The target is a transcriptional regulator of the Crp/Fnr family from Bacillales. Its site is a largely hydrophobic surface formed by helices, neighboring strands and loops, and the binder is an 83-residue helical minibinder. Every structure and outcome described here is computed, not measured.

Target sequence: MLSEFLRGIIFFKDLPDHLLDALAAKVKTASYKKGDYIFHESDEAKAIYFMKSGIVKIKKINPQGKELIVCIKRSGDIFAEASLFCEPGTNYPGTAQTISDAEVLFLLTSDLEDVIAINPDLSVEMIRFMGGQLRSFTSILRDIALLDVYGKTVKTIERLARDFGSKTNSGVKIELPLSIQELANIIGSTRESVSRVLSKLKDQDLVTITEKNIVINNWCDFCQMFIETADY

Starting binder sequence: SSDEENEEIARSIAREILEGLGIDDEDALETLRRFLEFMLEWGFDVESSIPKFRSALTAESIKKLKTEQDIQAAAIHFMALFV

In the starting model, binder helix 2 lies against the target strands around L68, and helix 3 against the target helix carrying F137 and L141. Binder helix 4 touches both regions and the target loop at G188. All substitutions are in the binder.

## Design 1: S61D and D70E

The substitutions S61D and D70E are favored by the calculation over the starting design. In helix 3, D61 keeps the serine's contact with target L141 and adds a salt bridge to target R142. In helix 4, E70 retains the contact with target I144 and the salt bridge to K152, and its longer side chain now also packs against that lysine. Both acids plausibly complement nearby positive charges, although their contributions cannot be separated. Both are carried forward in the best design so far.

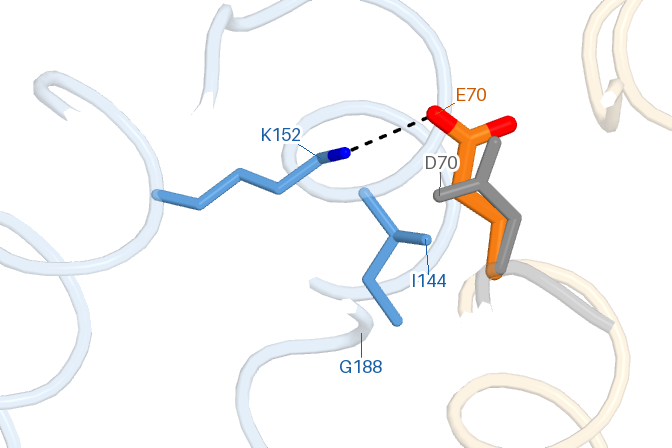
D70E with target I144, K152 and G188, showing the old side chain in gray, the new one in orange and target residues in blue. Only one of the repeated predictions is pictured each time, with dashes for its possible hydrogen bonds; the description keeps to bonds found in a majority of the models.

## Design 2: F53K and S55I

With F53K and S55I in helix 3, the design is strongly disfavored relative to the best design so far, and no reliable complex is predicted. F53 has no consistent target contact and S55 only grazes target L134, so lost contacts explain little. A lysine in place of phenylalanine may disturb the binder's own packing. Neither substitution is kept.

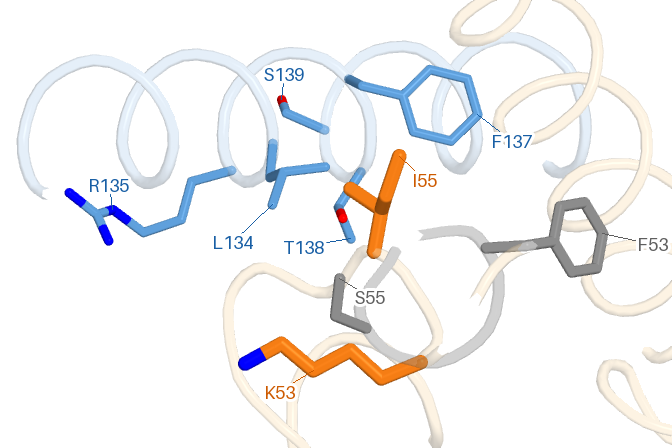
F53K and S55I, overlaid on the earlier pose, near target L134, R135 and F137.

## Design 3: F38A and A80T

The calculation strongly disfavors F38A with A80T, and the binder's placement becomes uncertain. In the best design so far, F38 in helix 2 rests on target L68, and binder A80 in helix 4 sits against target V70 and C71. Alanine removes the aromatic ring, while branched threonine may crowd a close fit. Both are dropped.

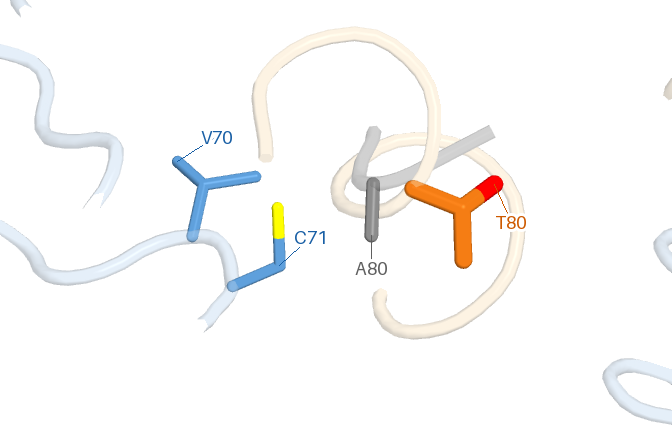
A80T, overlaid on the earlier pose, beside target V70 and C71.

## Design 4: I76M and F78M

Placing I76M and F78M in helix 4 gives a disfavored design. I76 touches target L68, V70 and N185, whereas M76 keeps L68 and trades the others for I186. M78 still meets target F137, but without an aromatic ring. Flexible methionines probably fit these surfaces less well, and the original residues stay.

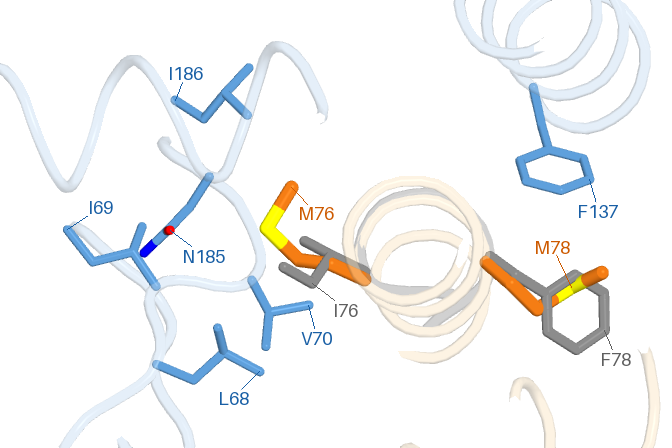
I76M and F78M with target L68, V70, F137, N185 and I186.

## Design 5: D61Q and H77I

D61Q together with H77I is strongly disfavored by the calculation. Q61 remains on target L141 but loses the salt bridge to R142. In helix 4, I77 preserves the histidine's packing on target F137 and I140, yet cannot form its hydrogen bond to the I186 backbone. Binder V83 gains contact with target C71. The result suggests that packing does not replace the lost polar interactions, and the pair is discarded.

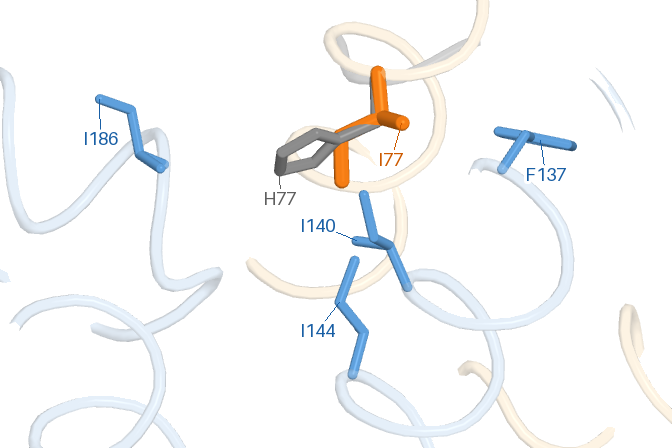
H77I among target F137, I140, I144 and I186.

## Design 6: F38M and L57F

The combination of F38M and L57F is disfavored. M38 no longer holds the phenylalanine's contact with target L68. In helix 3, L57 touches target F137 and L141, but the bulkier F57 touches only L141. Binder L65 and A73 gain contact with target I144, and binder Q72 forms a hydrogen bond to N185, but these gains apparently do not compensate. Neither substitution is retained.

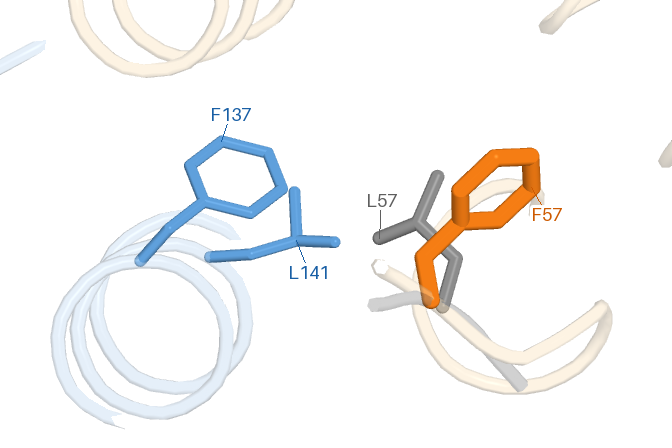
L57F beside target F137 and L141.

## Design 7: E70M and A74I

When E70M and A74I enter helix 4, the calculation strongly disfavors the design and finds no dependable binding arrangement. Methionine cannot form the salt bridge from E70 to target K152. A74 lies just within reach of target F137, L141 and I144, where isoleucine may be too large despite the hydrophobic surroundings. Both are set aside.

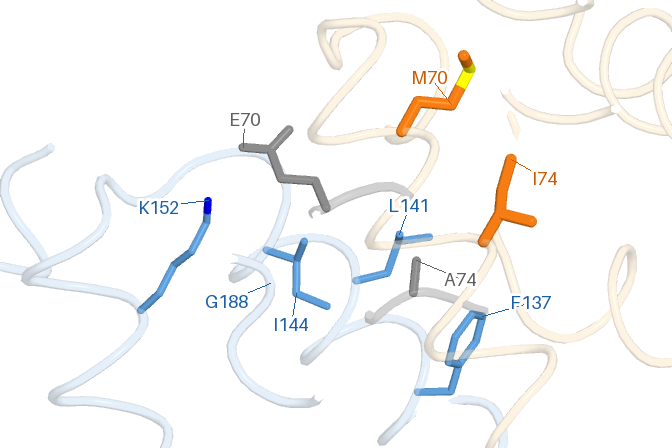
E70M and A74I, overlaid on the earlier pose, with target F137, L141, I144 and K152.

## Design 8: F78L and A80K

F78L and A80K are disfavored by a wide margin, leaving the modelled complex unresolved. Leucine removes the ring that meets target F137. Lysine puts a long, charged side chain where alanine fits against target V70 and C71, a likely mismatch in both size and polarity. The best design so far is unchanged.

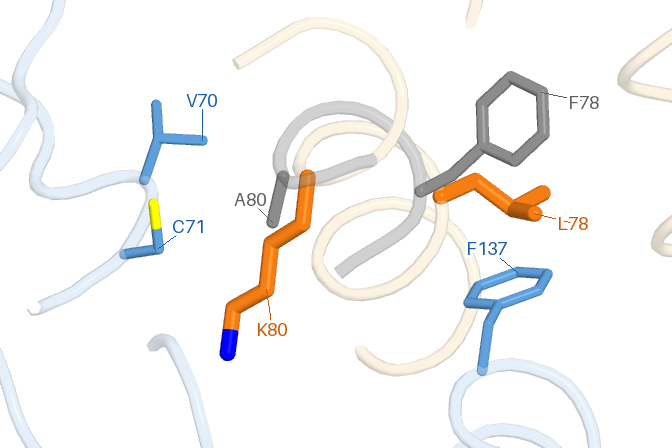
F78L and A80K, overlaid on the earlier pose, with target V70, C71 and F137.

## Design 9: D45N and K63I

The calculation favors D45N with K63I over the best design so far. Neither position 45, in a loop, nor position 63, in helix 3, contacts the target consistently before or after. Elsewhere, binder T58 gains contact with target F137 as A56 and L57 lose it. Binder L65 gains target I144, and binder K64 leaves target L146. Helix 3 may settle differently once these charges are removed, but direct contacts do not explain the result. Both substitutions join S61D and D70E in the new best design so far.

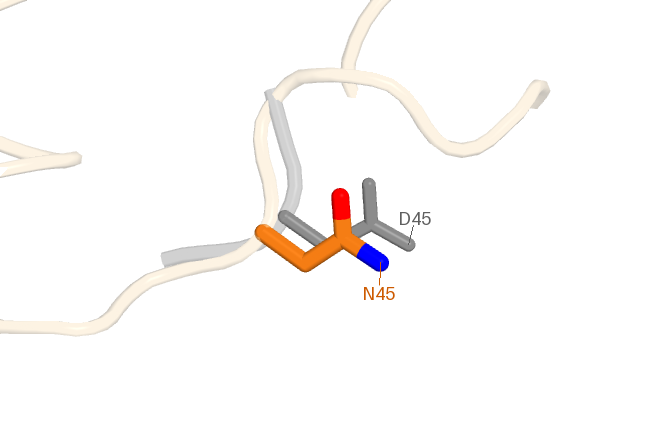
D45N, with no target residue close enough to be drawn.

## Design 10: A74E and A80E

Introducing A74E and A80E is strongly disfavored, and no trustworthy placement emerges. These helix 4 alanines face hydrophobic target residues: F137, L141 and I144 for position 74, and V70 and C71 for position 80. Glutamate probably brings both excess volume and an unpaired charge to these spots. The alanines are kept.

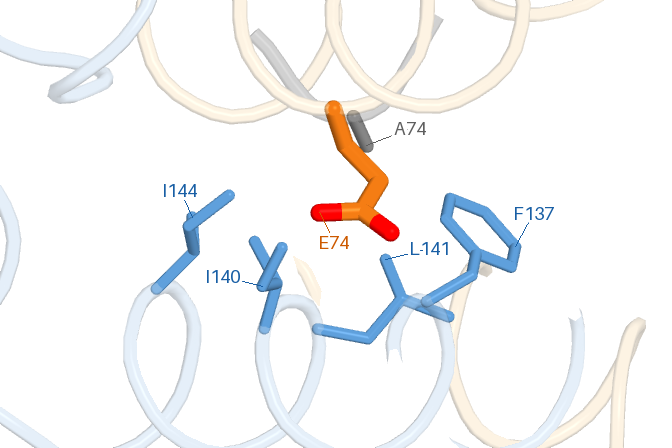
A74E, overlaid on the earlier pose, near target F137, I140, L141 and I144.

## Design 11: L65I and E70F

The calculation weighs heavily against L65I with E70F and cannot position the binder with confidence. L65, in the loop before helix 4, lies on target I144 and A145, and isoleucine's different branching may alter that fit. F70 removes the charge that pairs with target K152 and adds a bulky ring. Neither goes forward.

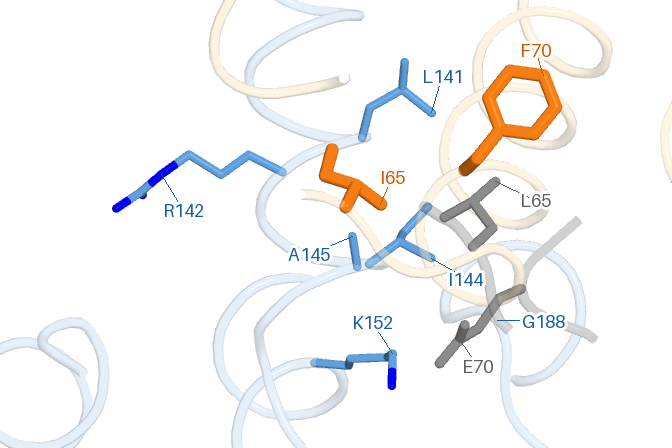
L65I and E70F, overlaid on the earlier pose, with target I144, A145 and K152.

## Design 12: F44W and I76V

A design carrying F44W and I76V is disfavored by the calculation. Loop residue F44 only brushes target K60, whereas W44 packs against K60 and P93. The shorter V76 keeps target L68 and V70 but no longer reaches N185. The added loop contact may not offset that loss, and both substitutions are dropped.

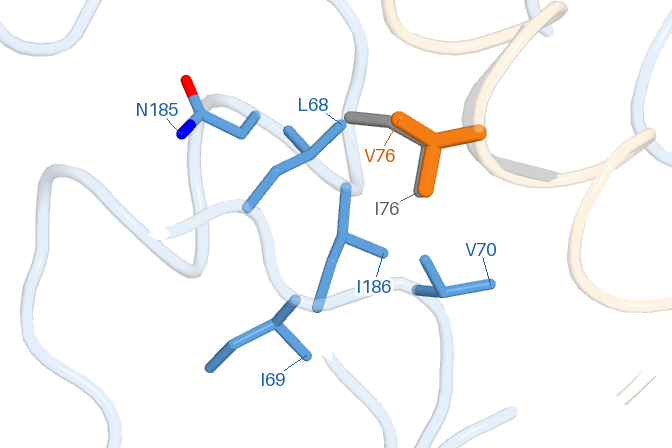
I76V with target L68, V70, N185 and I186.

## Design 13: F78Q and V83W

F78Q paired with V83W is strongly disfavored, with no well-defined complex predicted. Glutamine replaces the aromatic partner of target F137 with a polar group. The binder's terminal V83 nestles against target I58, C71 and P93 and forms a backbone hydrogen bond with target A80. Tryptophan could be too large to preserve this arrangement. The pair is not adopted.

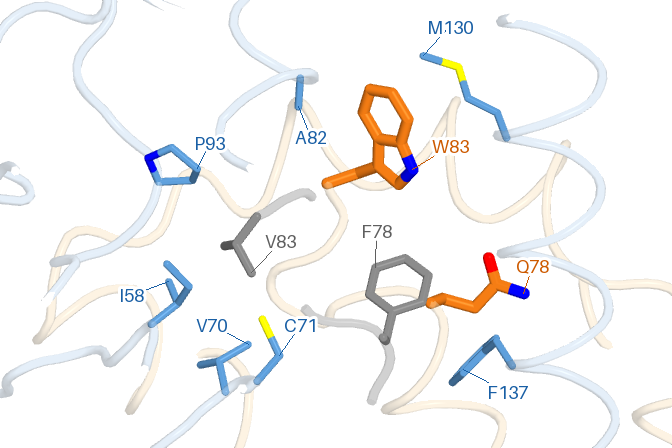
F78Q and V83W, overlaid on the earlier pose, with target I58, C71, P93 and F137.

## Design 14: Q69L and I76L

The calculation strongly disfavors Q69L and I76L. At the start of helix 4, Q69 lies along target G188, S189 and T190, and leucine loses G188. L76 keeps target L68 and V70 but exchanges N185 for I186. Binder F44, L65 and V83 gain contacts with target K60, L141 and V70, respectively. The polar loop may suit glutamine better, and the shape of residue 76 may also matter. Both leucines are discarded.

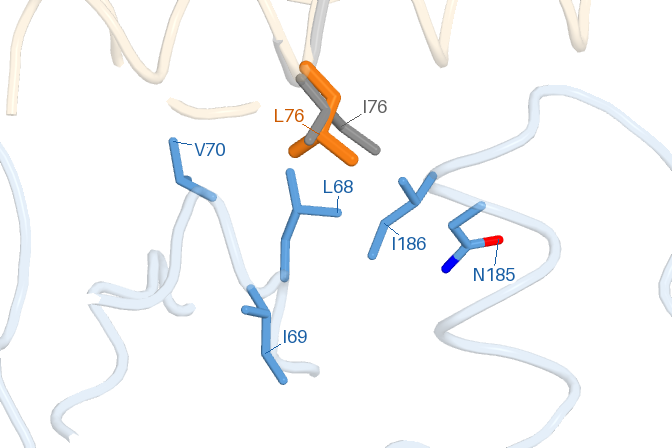
I76L with target L68, V70, N185 and I186.

## Design 15: W42Y and E70A

With W42Y and E70A, the design is disfavored. W42 in helix 2 covers target K60, I61, N62, K66, E67 and L68, while the smaller tyrosine loses K66 and E67. A70 gives up the salt bridge to target K152 and only skims I144 and G188. Binder E41 gains a hydrogen bond to target N62, and binder L65 reaches L141, apparently without making up the difference. W42 and E70 remain.

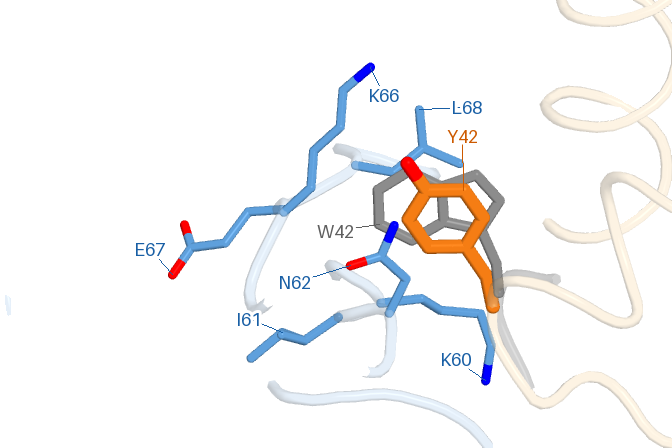
W42Y against target K60, I61, N62, K66, E67 and L68.

## Design 16: A80S and L81F

A80S and L81F, near the end of helix 4, are disfavored by the calculation. Serine preserves the contacts with target V70 and C71, unlike the larger replacements tested here, but brings a hydroxyl to a nonpolar spot. F81 keeps the leucine's contacts with target Q133 and F137 and loses L134, while binder V83 gains target V70. Either substitution could account for the result, and neither is kept.

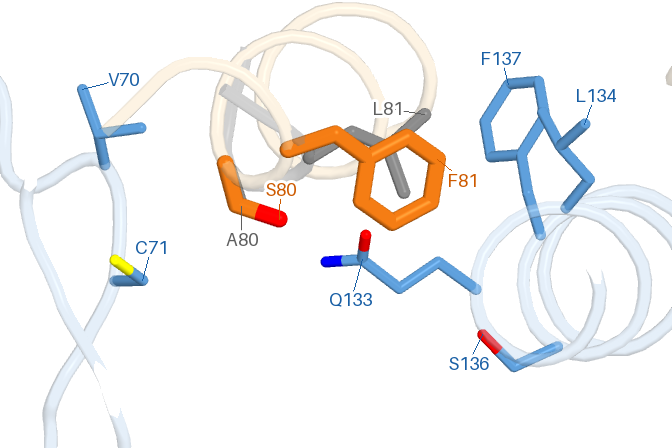
A80S and L81F with target V70, C71, Q133, L134 and F137.

## Design 17: A73P and A74K

Combining A73P with A74K gives a strongly disfavored design whose position on the target is uncertain. A73 lightly touches target I144 and the stretch from N185 to G188, and proline here may distort helix 4. Lysine, like the isoleucine and glutamate tested at position 74, probably needs more room than is available. Both alanines stay.

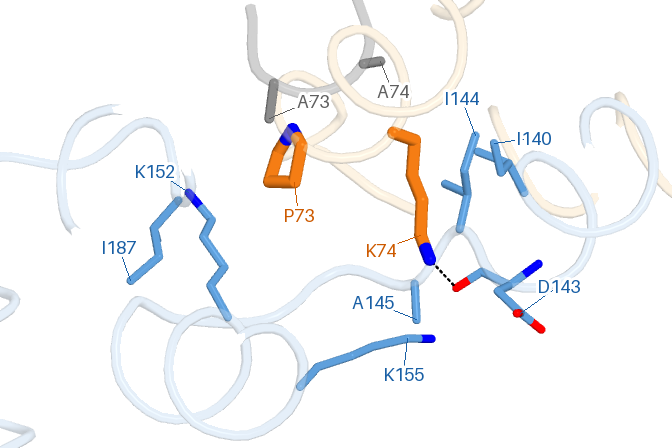
A73P and A74K, overlaid on the earlier pose, near target I140, I144, K152 and I187.

## Design 18: Q69M and F78W

Q69M with F78W is strongly disfavored by the calculation. M69 touches target S189 but loses G188 and T190, consistent with a preference for glutamine beside this loop. W78 still packs on target F137, and binder D61 regains a salt bridge to R142, so an aromatic contact at position 78 does not ensure a favorable result. Neither substitution is carried forward.

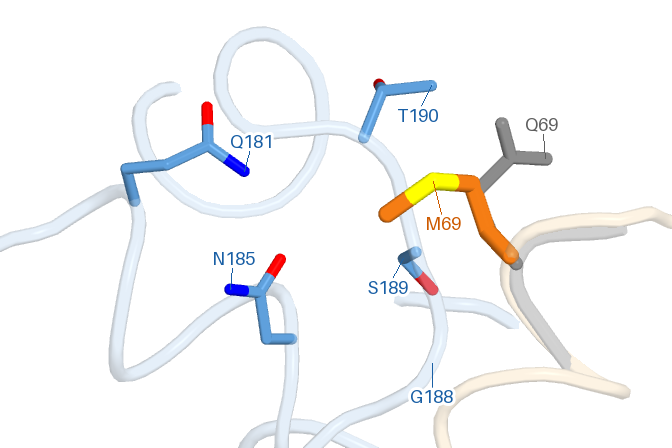
Q69M with target N185, G188, S189 and T190.

## Overall best design

Design 9, carrying D45N, S61D, K63I and D70E, is the best overall. The calculation strongly favors it over the starting design and predicts its interface with confidence.

Final binder sequence: SSDEENEEIARSIAREILEGLGIDDEDALETLRRFLEFMLEWGFNVESSIPKFRSALTAEDIIKLKTEQEIQAAAIHFMALFV

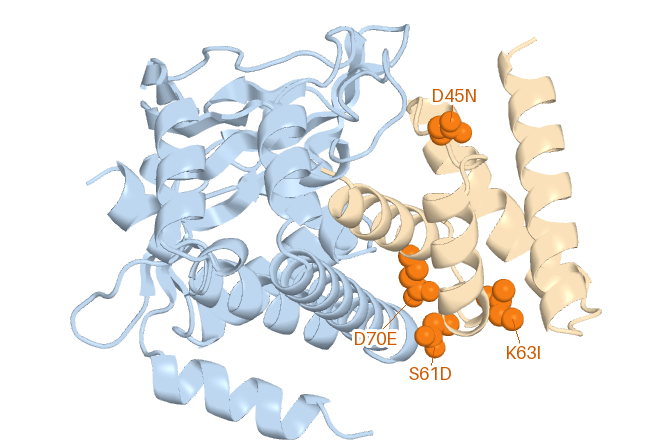
The final complex, with the target in pale blue, the binder in pale orange and side chains that differ from the start as orange spheres.

## What the target favors

Because substitutions come in pairs, preferences at single positions are inferences. The predictions favor aromatic binder residues on the target strands, with F38 on L68 and W42 across K60 to N62 and K66 to L68. Binder T58, D61, I62 and L65 line the target helix from F137 to A145. The salt bridge from D61 to target R142 appears in only some models and is absent from the final one.

Helix 4 carries much of the interface. The predictions favor polar Q69 along the target's G188 loop, acidic E70 at K152, and H77 for its hydrogen bond to the I186 backbone. They also favor closely fitting hydrophobic side chains: I76 on target L68, V70 and N185, F78 and L81 on F137, and terminal V83 against I58, C71 and P93. Neutral N45 and I63 are favored together, apparently through an indirect effect.

The predictions argue against bulk or charge at binder alanines 74 and 80, proline within helix 4, and removal of the polar interactions at positions 70 and 77. Even conservative replacements of I76 and F78 occur only in disfavored designs, which suggests that this site needs the right shape as well as hydrophobicity.